Interface substitutions in a nanobody designed against RelE

Target, the mRNA interferase toxin RelE: MTYSLEFDRRALKEWNKLGDTLRQQFKKKLAEVLENPRIEANRLRQLPDCYKLKLRSAGYRLIYQVLDQEVVVFVVAIGKREREAAYQDAQDRISQQPADSLNLP

Starting nanobody: QVQLVESGGGLVQPGGSLRLSCAASGFTFSDYTMIWVRQAPGKGPEWIAYIFDGMPFYRDDSTKGRFTISRDNAKNTLYLQMTSLKPEDTALYYCARALFSPRDYDYRGPGTQVTVSS

Predicted structure:
């Protein structure tokens, strides 16, 4: 089952600010994730159902939440690895989610 | 002024094919995720497919095998190729400019009617 890809509005702005090379690298990894999004080695223990993707050479990471009922991989934050900026942004954004904003028609 | 205008709908027999087009103007088309949405009589809107950064996405696997979303940024046009049409595909089909998800859009067109008669 292939998951759809959706973005928090702030994560979409972060995606759009990436250079094309970084976007293509993330798209490659996301293609694999969308087929099997729950990769235990990448799970974030303090954020339920959240996982990370890393671009190790570029020092970037992308954090997504798996929404199994909606069949969605929801990108919560993208940022440089320094000071765990993407993790902190993801934690903040998830804590601000109203439950109804994730119900897809 | 943002405008989205759909065409290509009509009456078709089960098993038939249609190609929908959505002509966009008033914004930089290539910068936006675009969505096909349908609304059957008496039902809420249902996103079908969207194309994000060149990647197509479909709401479910049964539609994925029959519908193909594409875009031509040089022509500011979004397409939906539909094949193997079924009566349950009968709906008003419209394109929309996404904000953050296929459910969250700021502009839509008036739609084109697709009727699949059994």
């Amino acid at each position: 089952m292939t998951y759809s890809l959706e973005f928090d509005r702030r994560a979409l702005k972060e995606w759009n600010k990436l250079g094309d090379t970084l976007r293509q690298q993330f798209k490659k990894k996301l293609a694999e994730v969308l087929e099997n999004p729950r990769i235990e080695a990448n799970r974030l223990r303090q954020l339920p159902d959240c996982y990370k993707l890393k671009l190790r050479s570029a020092g970037y990471r992308l954090i997504y939440q798996v929404l199994d009922q909606e069949v969605v991989v929801f990108v919560v934050a993208i940022g440089k690895r320094e000071r765990e900026a993407a993790y902190q942004d993801a934690q903040d954004r998830i804590s601000q989610q109203p439950a109804d904003s994730l119900n897809l028609p | 002024q943002v405008q989205l205008v759909e065409s290509g709908g009509g009456l078709v027999q089960p098993g038939g094919s249609l190609r929908l087009s959505c002509a966009a103007s008033g914004f930089t088309f290539s910068d936006y995720t675009m969505i096909w949405v349908r609304q059957a009589p008496g039902k809420g809107p249902e996103w079908i497919a969207y194309i994000f950064d060149g990647m197509p996405f479909y709401r479910d696997d049964s539609t994925k095998g029959r519908f193909t979303i594409s875009r031509d940024n040089a022509k500011n046009t979004l397409y939906l190729q539909m094949t193997s049409l079924k009566p349950e595909d009968t709906a008003l089909y419209y394109c929309a400019r996404a904000l953050f998800s296929p459910r969250d859009y700021d502009y839509r067109g008036p739609g084109t009617q697709v009727t699949v008669s059994s």

The site spans a RelE strand (S4 to F7), helical residues including R9, W15, R23 and K27, and the C-terminal tail. The nanobody's CDR2 loop lies against the strand and helices, while CDR3 meets target E6, R9 and the tail. All structures and binding outcomes here are computed, not measured. Numbering is sequential along each chain. Every substitution is in the nanobody, and each mutant is built from and compared with the current lead, initially the starting design.

1. Changing D to I at position 53, M to Q at 55 and R to Y at 103 is predicted to be severely damaging. No reliable pose emerges. Isoleucine cannot reproduce the salt bridges from binder D53 to target R23 and K27, one plausible cause.

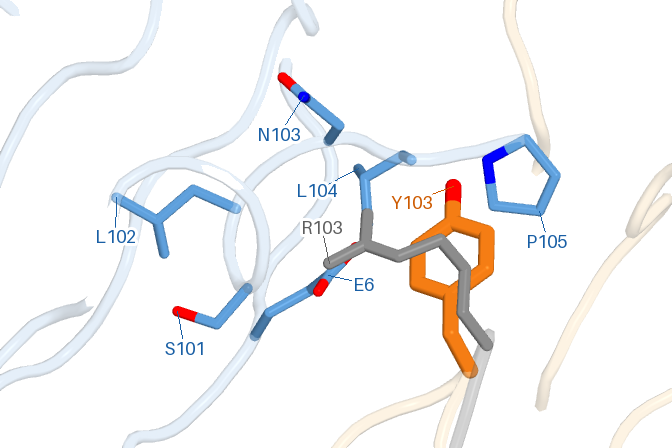
R to Y at 103, overlaid on the earlier pose near target E6 and S101 to P105, with the old side chain gray, the new orange and target residues blue. Throughout, dashed lines are the polar contacts of just the one model drawn; the description keeps to bonds found in a majority of the models.

2. The mutant with F to V at position 52, F to W at 57 and S to E at 101 is far inferior by the score. Its placement is uncertain. Valine may underfill the space among target L5, F7, L12 and W15, and the new glutamate may repel target E6.

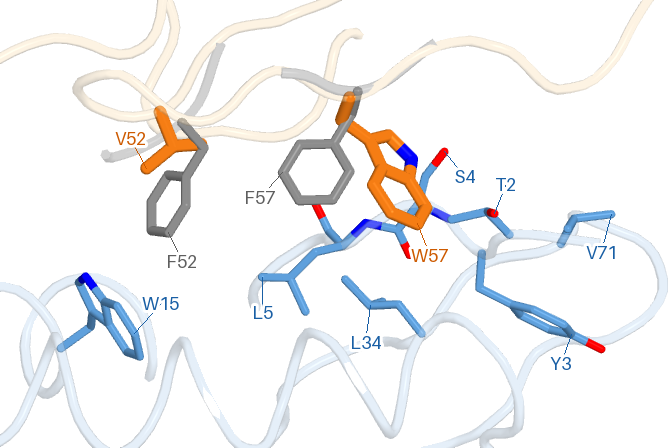
F to V at 52 and F to W at 57, overlaid on the earlier pose near target L5, W15 and L34.

3. Substituting Y to F at position 50, F to Y at 57 and L to M at 99 is predicted to be highly damaging. The complex cannot be modelled with confidence. Although conservative, these substitutions remove the binder Y50 hydroxyl that bonds to the backbone of target L5.

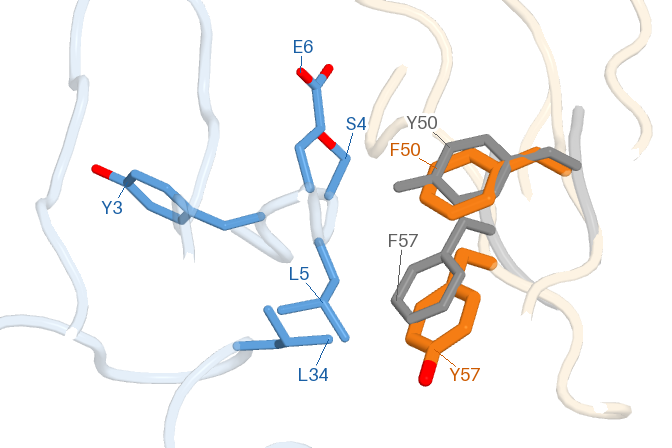
F to Y at 57 and Y to F at 50, beside target S4, L5 and L34.

4. Combining Y to F at position 50, F to G at 52, D to I at 53 and R to A at 103 is far inferior by the score. No dependable pose remains, perhaps because hydrogen bonds, aromatic packing and salt bridges are stripped away together.

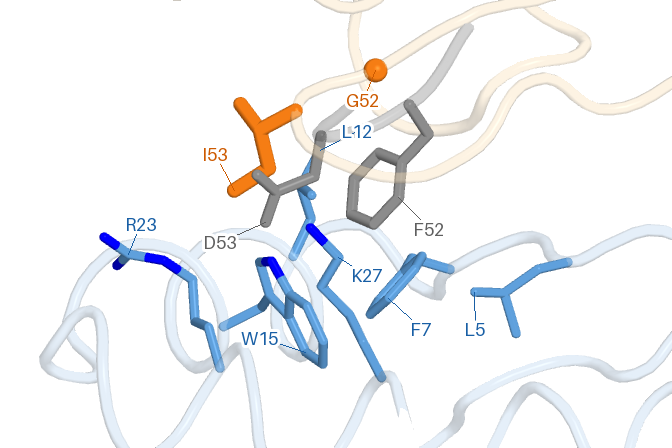
D to I at 53 and F to G at 52, overlaid on the earlier pose near target W15, R23 and K27.

5. Changing D to L at position 31, L to G at 99 and D to N at 104 is predicted to be advantageous, and this mutant becomes the current lead. Binder N104 hydrogen-bonds to the backbone of target S101, where aspartate had no steady contact. Framework V37 and P45 now rest against target L104, and binder R103 gains packing with target L102 while losing a hydrogen bond to the target N103 backbone. A better fit to the tail may explain the gain.

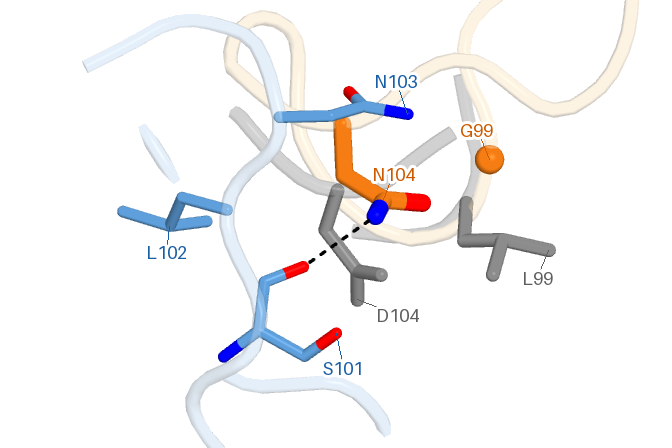
D to N at 104 and L to G at 99, with target S101, L102 and N103.

6. The mutant with R to G at position 59, R to F at 103 and Y to L at 105 is far inferior by the score. Its pose is unresolved. In the current lead, binder R103 pairs with target E6 and, like binder Y105, holds the tail, so both regions probably suffer.

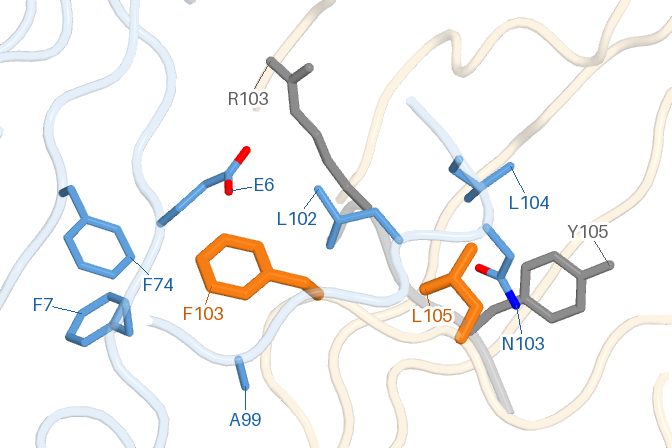
R to F at 103 and Y to L at 105, overlaid on the earlier pose near target E6 and L102 to L104.

7. Substituting F to L at position 52, F to Y at 100, R to L at 103 and Y to F at 105 is predicted to be severely damaging. Without a trustworthy pose the cause is unclear, though leucine at 103 cannot keep the salt bridge to target E6.

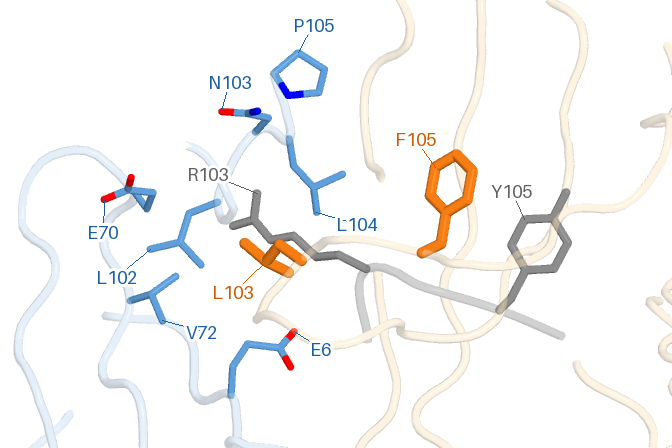
R to L at 103 and Y to F at 105, near target E6 and L102 to P105.

8. The mutant with G to D at position 54, G to D at 99 and F to Y at 100 is far superior by the score and becomes the current lead. Binder D54 adds a salt bridge to target K27. Binder Y100 stays against target R9 and trades target L102 for D100, while binder D99 only grazes target L12. Binder N104 gains a hydrogen bond to the target N103 backbone, but binder D53 loses its hydrogen bonds and its bridge to target R23. Added negative charge plausibly suits this basic surface, although no substitution is isolated.

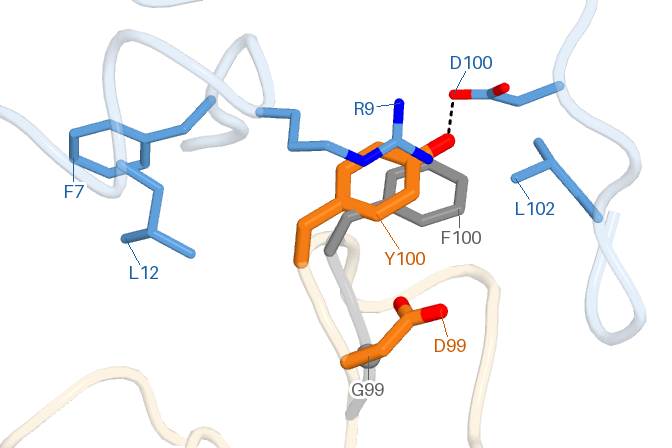
F to Y at 100 and G to D at 99, near target R9, L12 and D100.

9. Changing D to T at position 53, D to S at 54 and Y to F at 105 is predicted to be strongly damaging. Both salt bridges to target K27 disappear, and the nanobody shifts, bringing its T53 to target E6 and taking its F52 off target F7 and W15. The acidic pair appears to position CDR2.

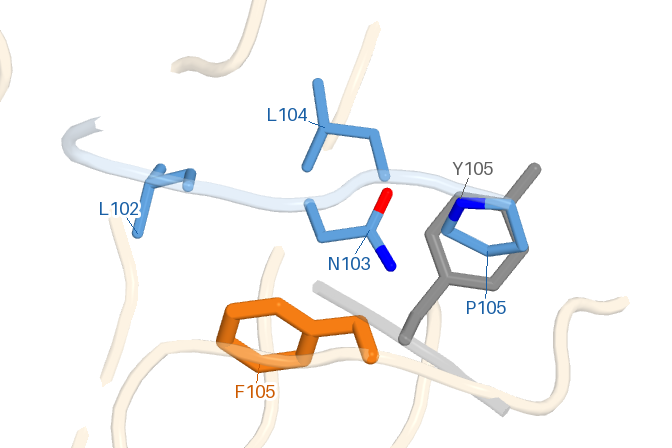
Y to F at 105 near target L102 to P105, with the old binder overlaid on the new pose.

10. Combining F to L at position 52, F to M at 57 and N to Y at 104 is far inferior by the score. Binder L52 retains target F7 but loses L5 and W15, while binder M57 keeps the phenylalanine's partners. Binder Y104 lies against the tail without asparagine's hydrogen bonds to target N103. Either loss could contribute.

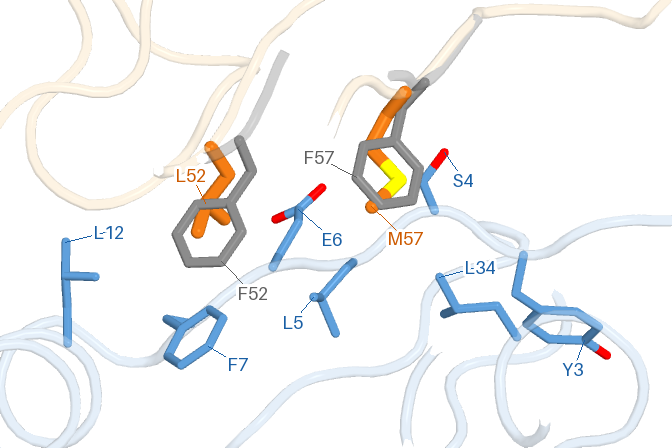
F to M at 57 and F to L at 52, beside target L5, F7 and L34.

11. Substituting T to I at position 33, F to L at 52 and R to L at 103 is predicted to be highly damaging. No convincing pose is found. Removing the positive charge opposite target E6 is again a possible cause.

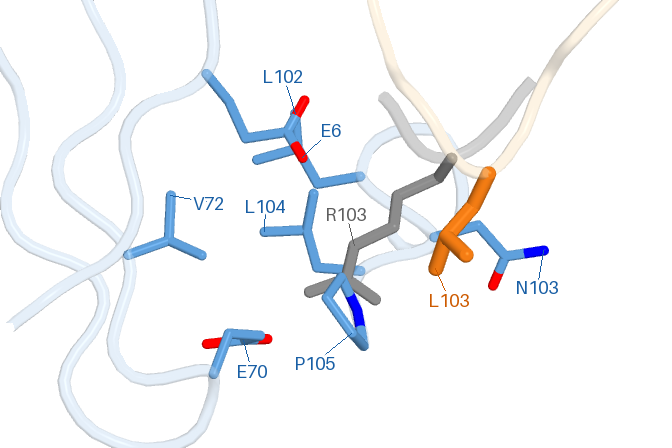
R to L at 103, near target E6 and L102 to P105.

12. Substituting T to I at position 33, F to L at 52, A to S at 98 and S to N at 101 is predicted to be advantageous, and the mutant becomes the current lead. Binder I33 reaches the nonpolar target L12, where threonine made no steady contact, though binder L52 touches only target F7. Binder L31 now engages target N16, and binder D53 regains its hydrogen bond to target W15, while some tail contacts lapse. Mutant 11 shares the first two substitutions, which points to its loss of R103, although the changes at 98 and 101 may also help here.

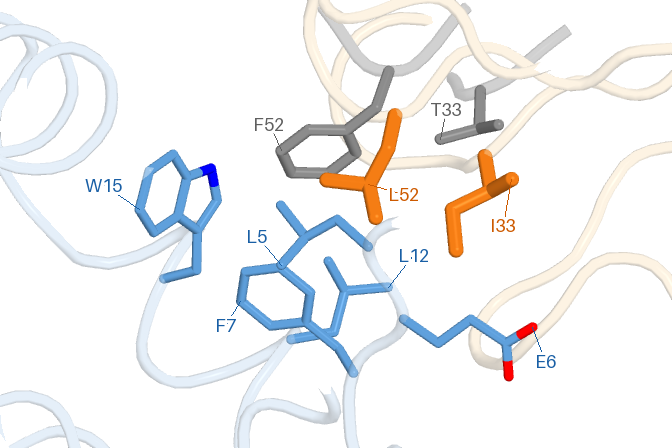
F to L at 52 and T to I at 33, beside target F7, L12 and W15.

13. The mutant with L to F at position 52, N to S at 101 and N to S at 104 is inferior by the score. Binder F52 packs more broadly, and binder S101 hydrogen-bonds to target E6. However, binder D53 releases target W15 and R23, and binder Y100 leaves target F7, losses that may outweigh the gains.

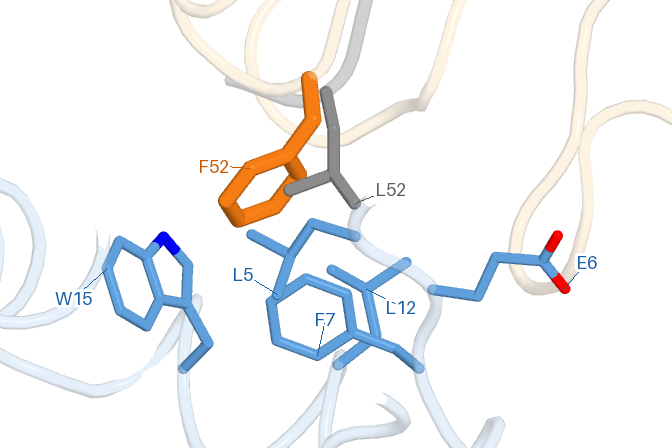
L to F at 52, among target L5, F7, L12 and W15.

14. Changing Y to F at position 100, N to R at 101 and P to L at 102 is predicted to be severely damaging. Binder F100 loses contact with target F7 and the hydrogen bond to target D100. Binder R101 pairs with target E6 and E70, but binder R103 loses its own bridge to E6, suggesting that the arginines compete.

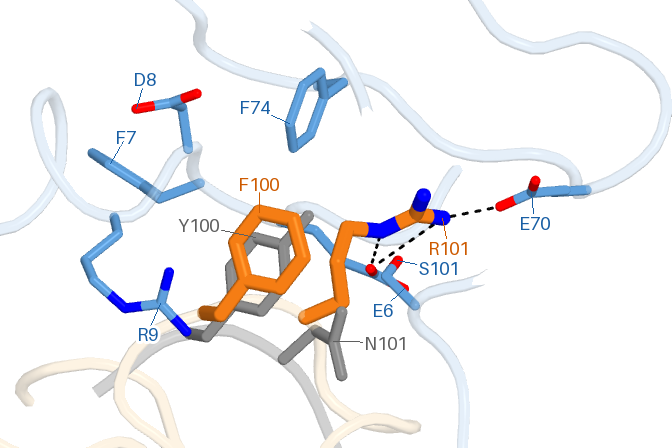
Y to F at 100 and N to R at 101, near target E6, R9, E70 and F74.

15. Combining Y to H at position 50, Y to R at 100 and R to A at 103 is far inferior by the score. The pose shifts, although binder H50 preserves the bond to the target L5 backbone. Binder R100 replaces broad aromatic packing with a probably repulsive charge beside target R9, and binder A103 holds neither target E6 nor the tail.

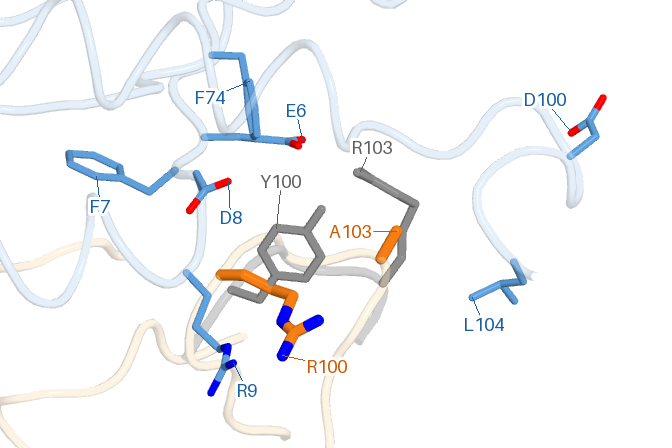
Y to R at 100 and R to A at 103, near target E6, R9 and D100.

16. The mutant with L to S at position 31, I to V at 33, D to I at 53 and N to G at 104 is far inferior by the score. It cannot be placed reliably. Lost charge pairing with target R23 and K27, and reduced packing against target N16, L12 and L102, are likely contributors.

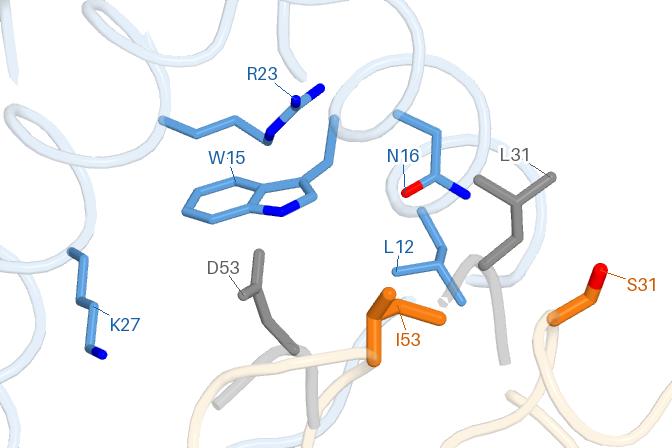
D to I at 53 and L to S at 31, overlaid on the earlier pose near target N16, R23 and K27.

The best design is mutant 12, which carries forward the substitutions of mutants 5 and 8 and is far superior to the start by the score, with a confidently predicted interface.

Final sequence: QVQLVESGGGLVQPGGSLRLSCAASGFTFSLYIMIWVRQAPGKGPEWIAYILDDMPFYRDDSTKGRFTISRDNAKNTLYLQMTSLKPEDTALYYCARSDYNPRNYDYRGPGTQVTVSS

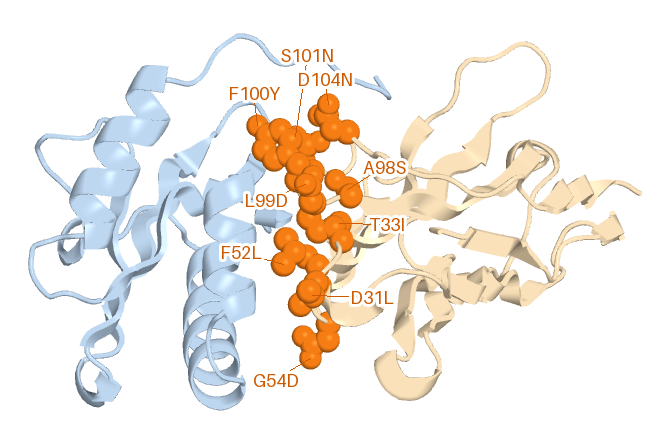
The final complex, with RelE pale blue, the nanobody pale orange and side chains that differ from the start as orange spheres.

The predictions favor acidic binder residues opposite RelE's basic helices: D53 and D54 facing target R23 and K27, and D99 facing target R9. They favor nonpolar packing from binder I33 on target L12, L52 on target F7, and F57 on target L5 and L34, with a hydrogen-bonding side chain at 50 for the strand backbone. In CDR3, Y100 supplies a ring for packing and a hydroxyl for target D100, R103 links target E6 to the tail, and N104, Y105 and framework V37 and P45 support that tail.

Every mutant replacing binder Y50, D53, F57, R103 or Y105 is predicted to be much worse, and extra positive charge at 100 or 101 also looks best avoided. Because substitutions always come in groups, these preferences for individual positions remain inferences.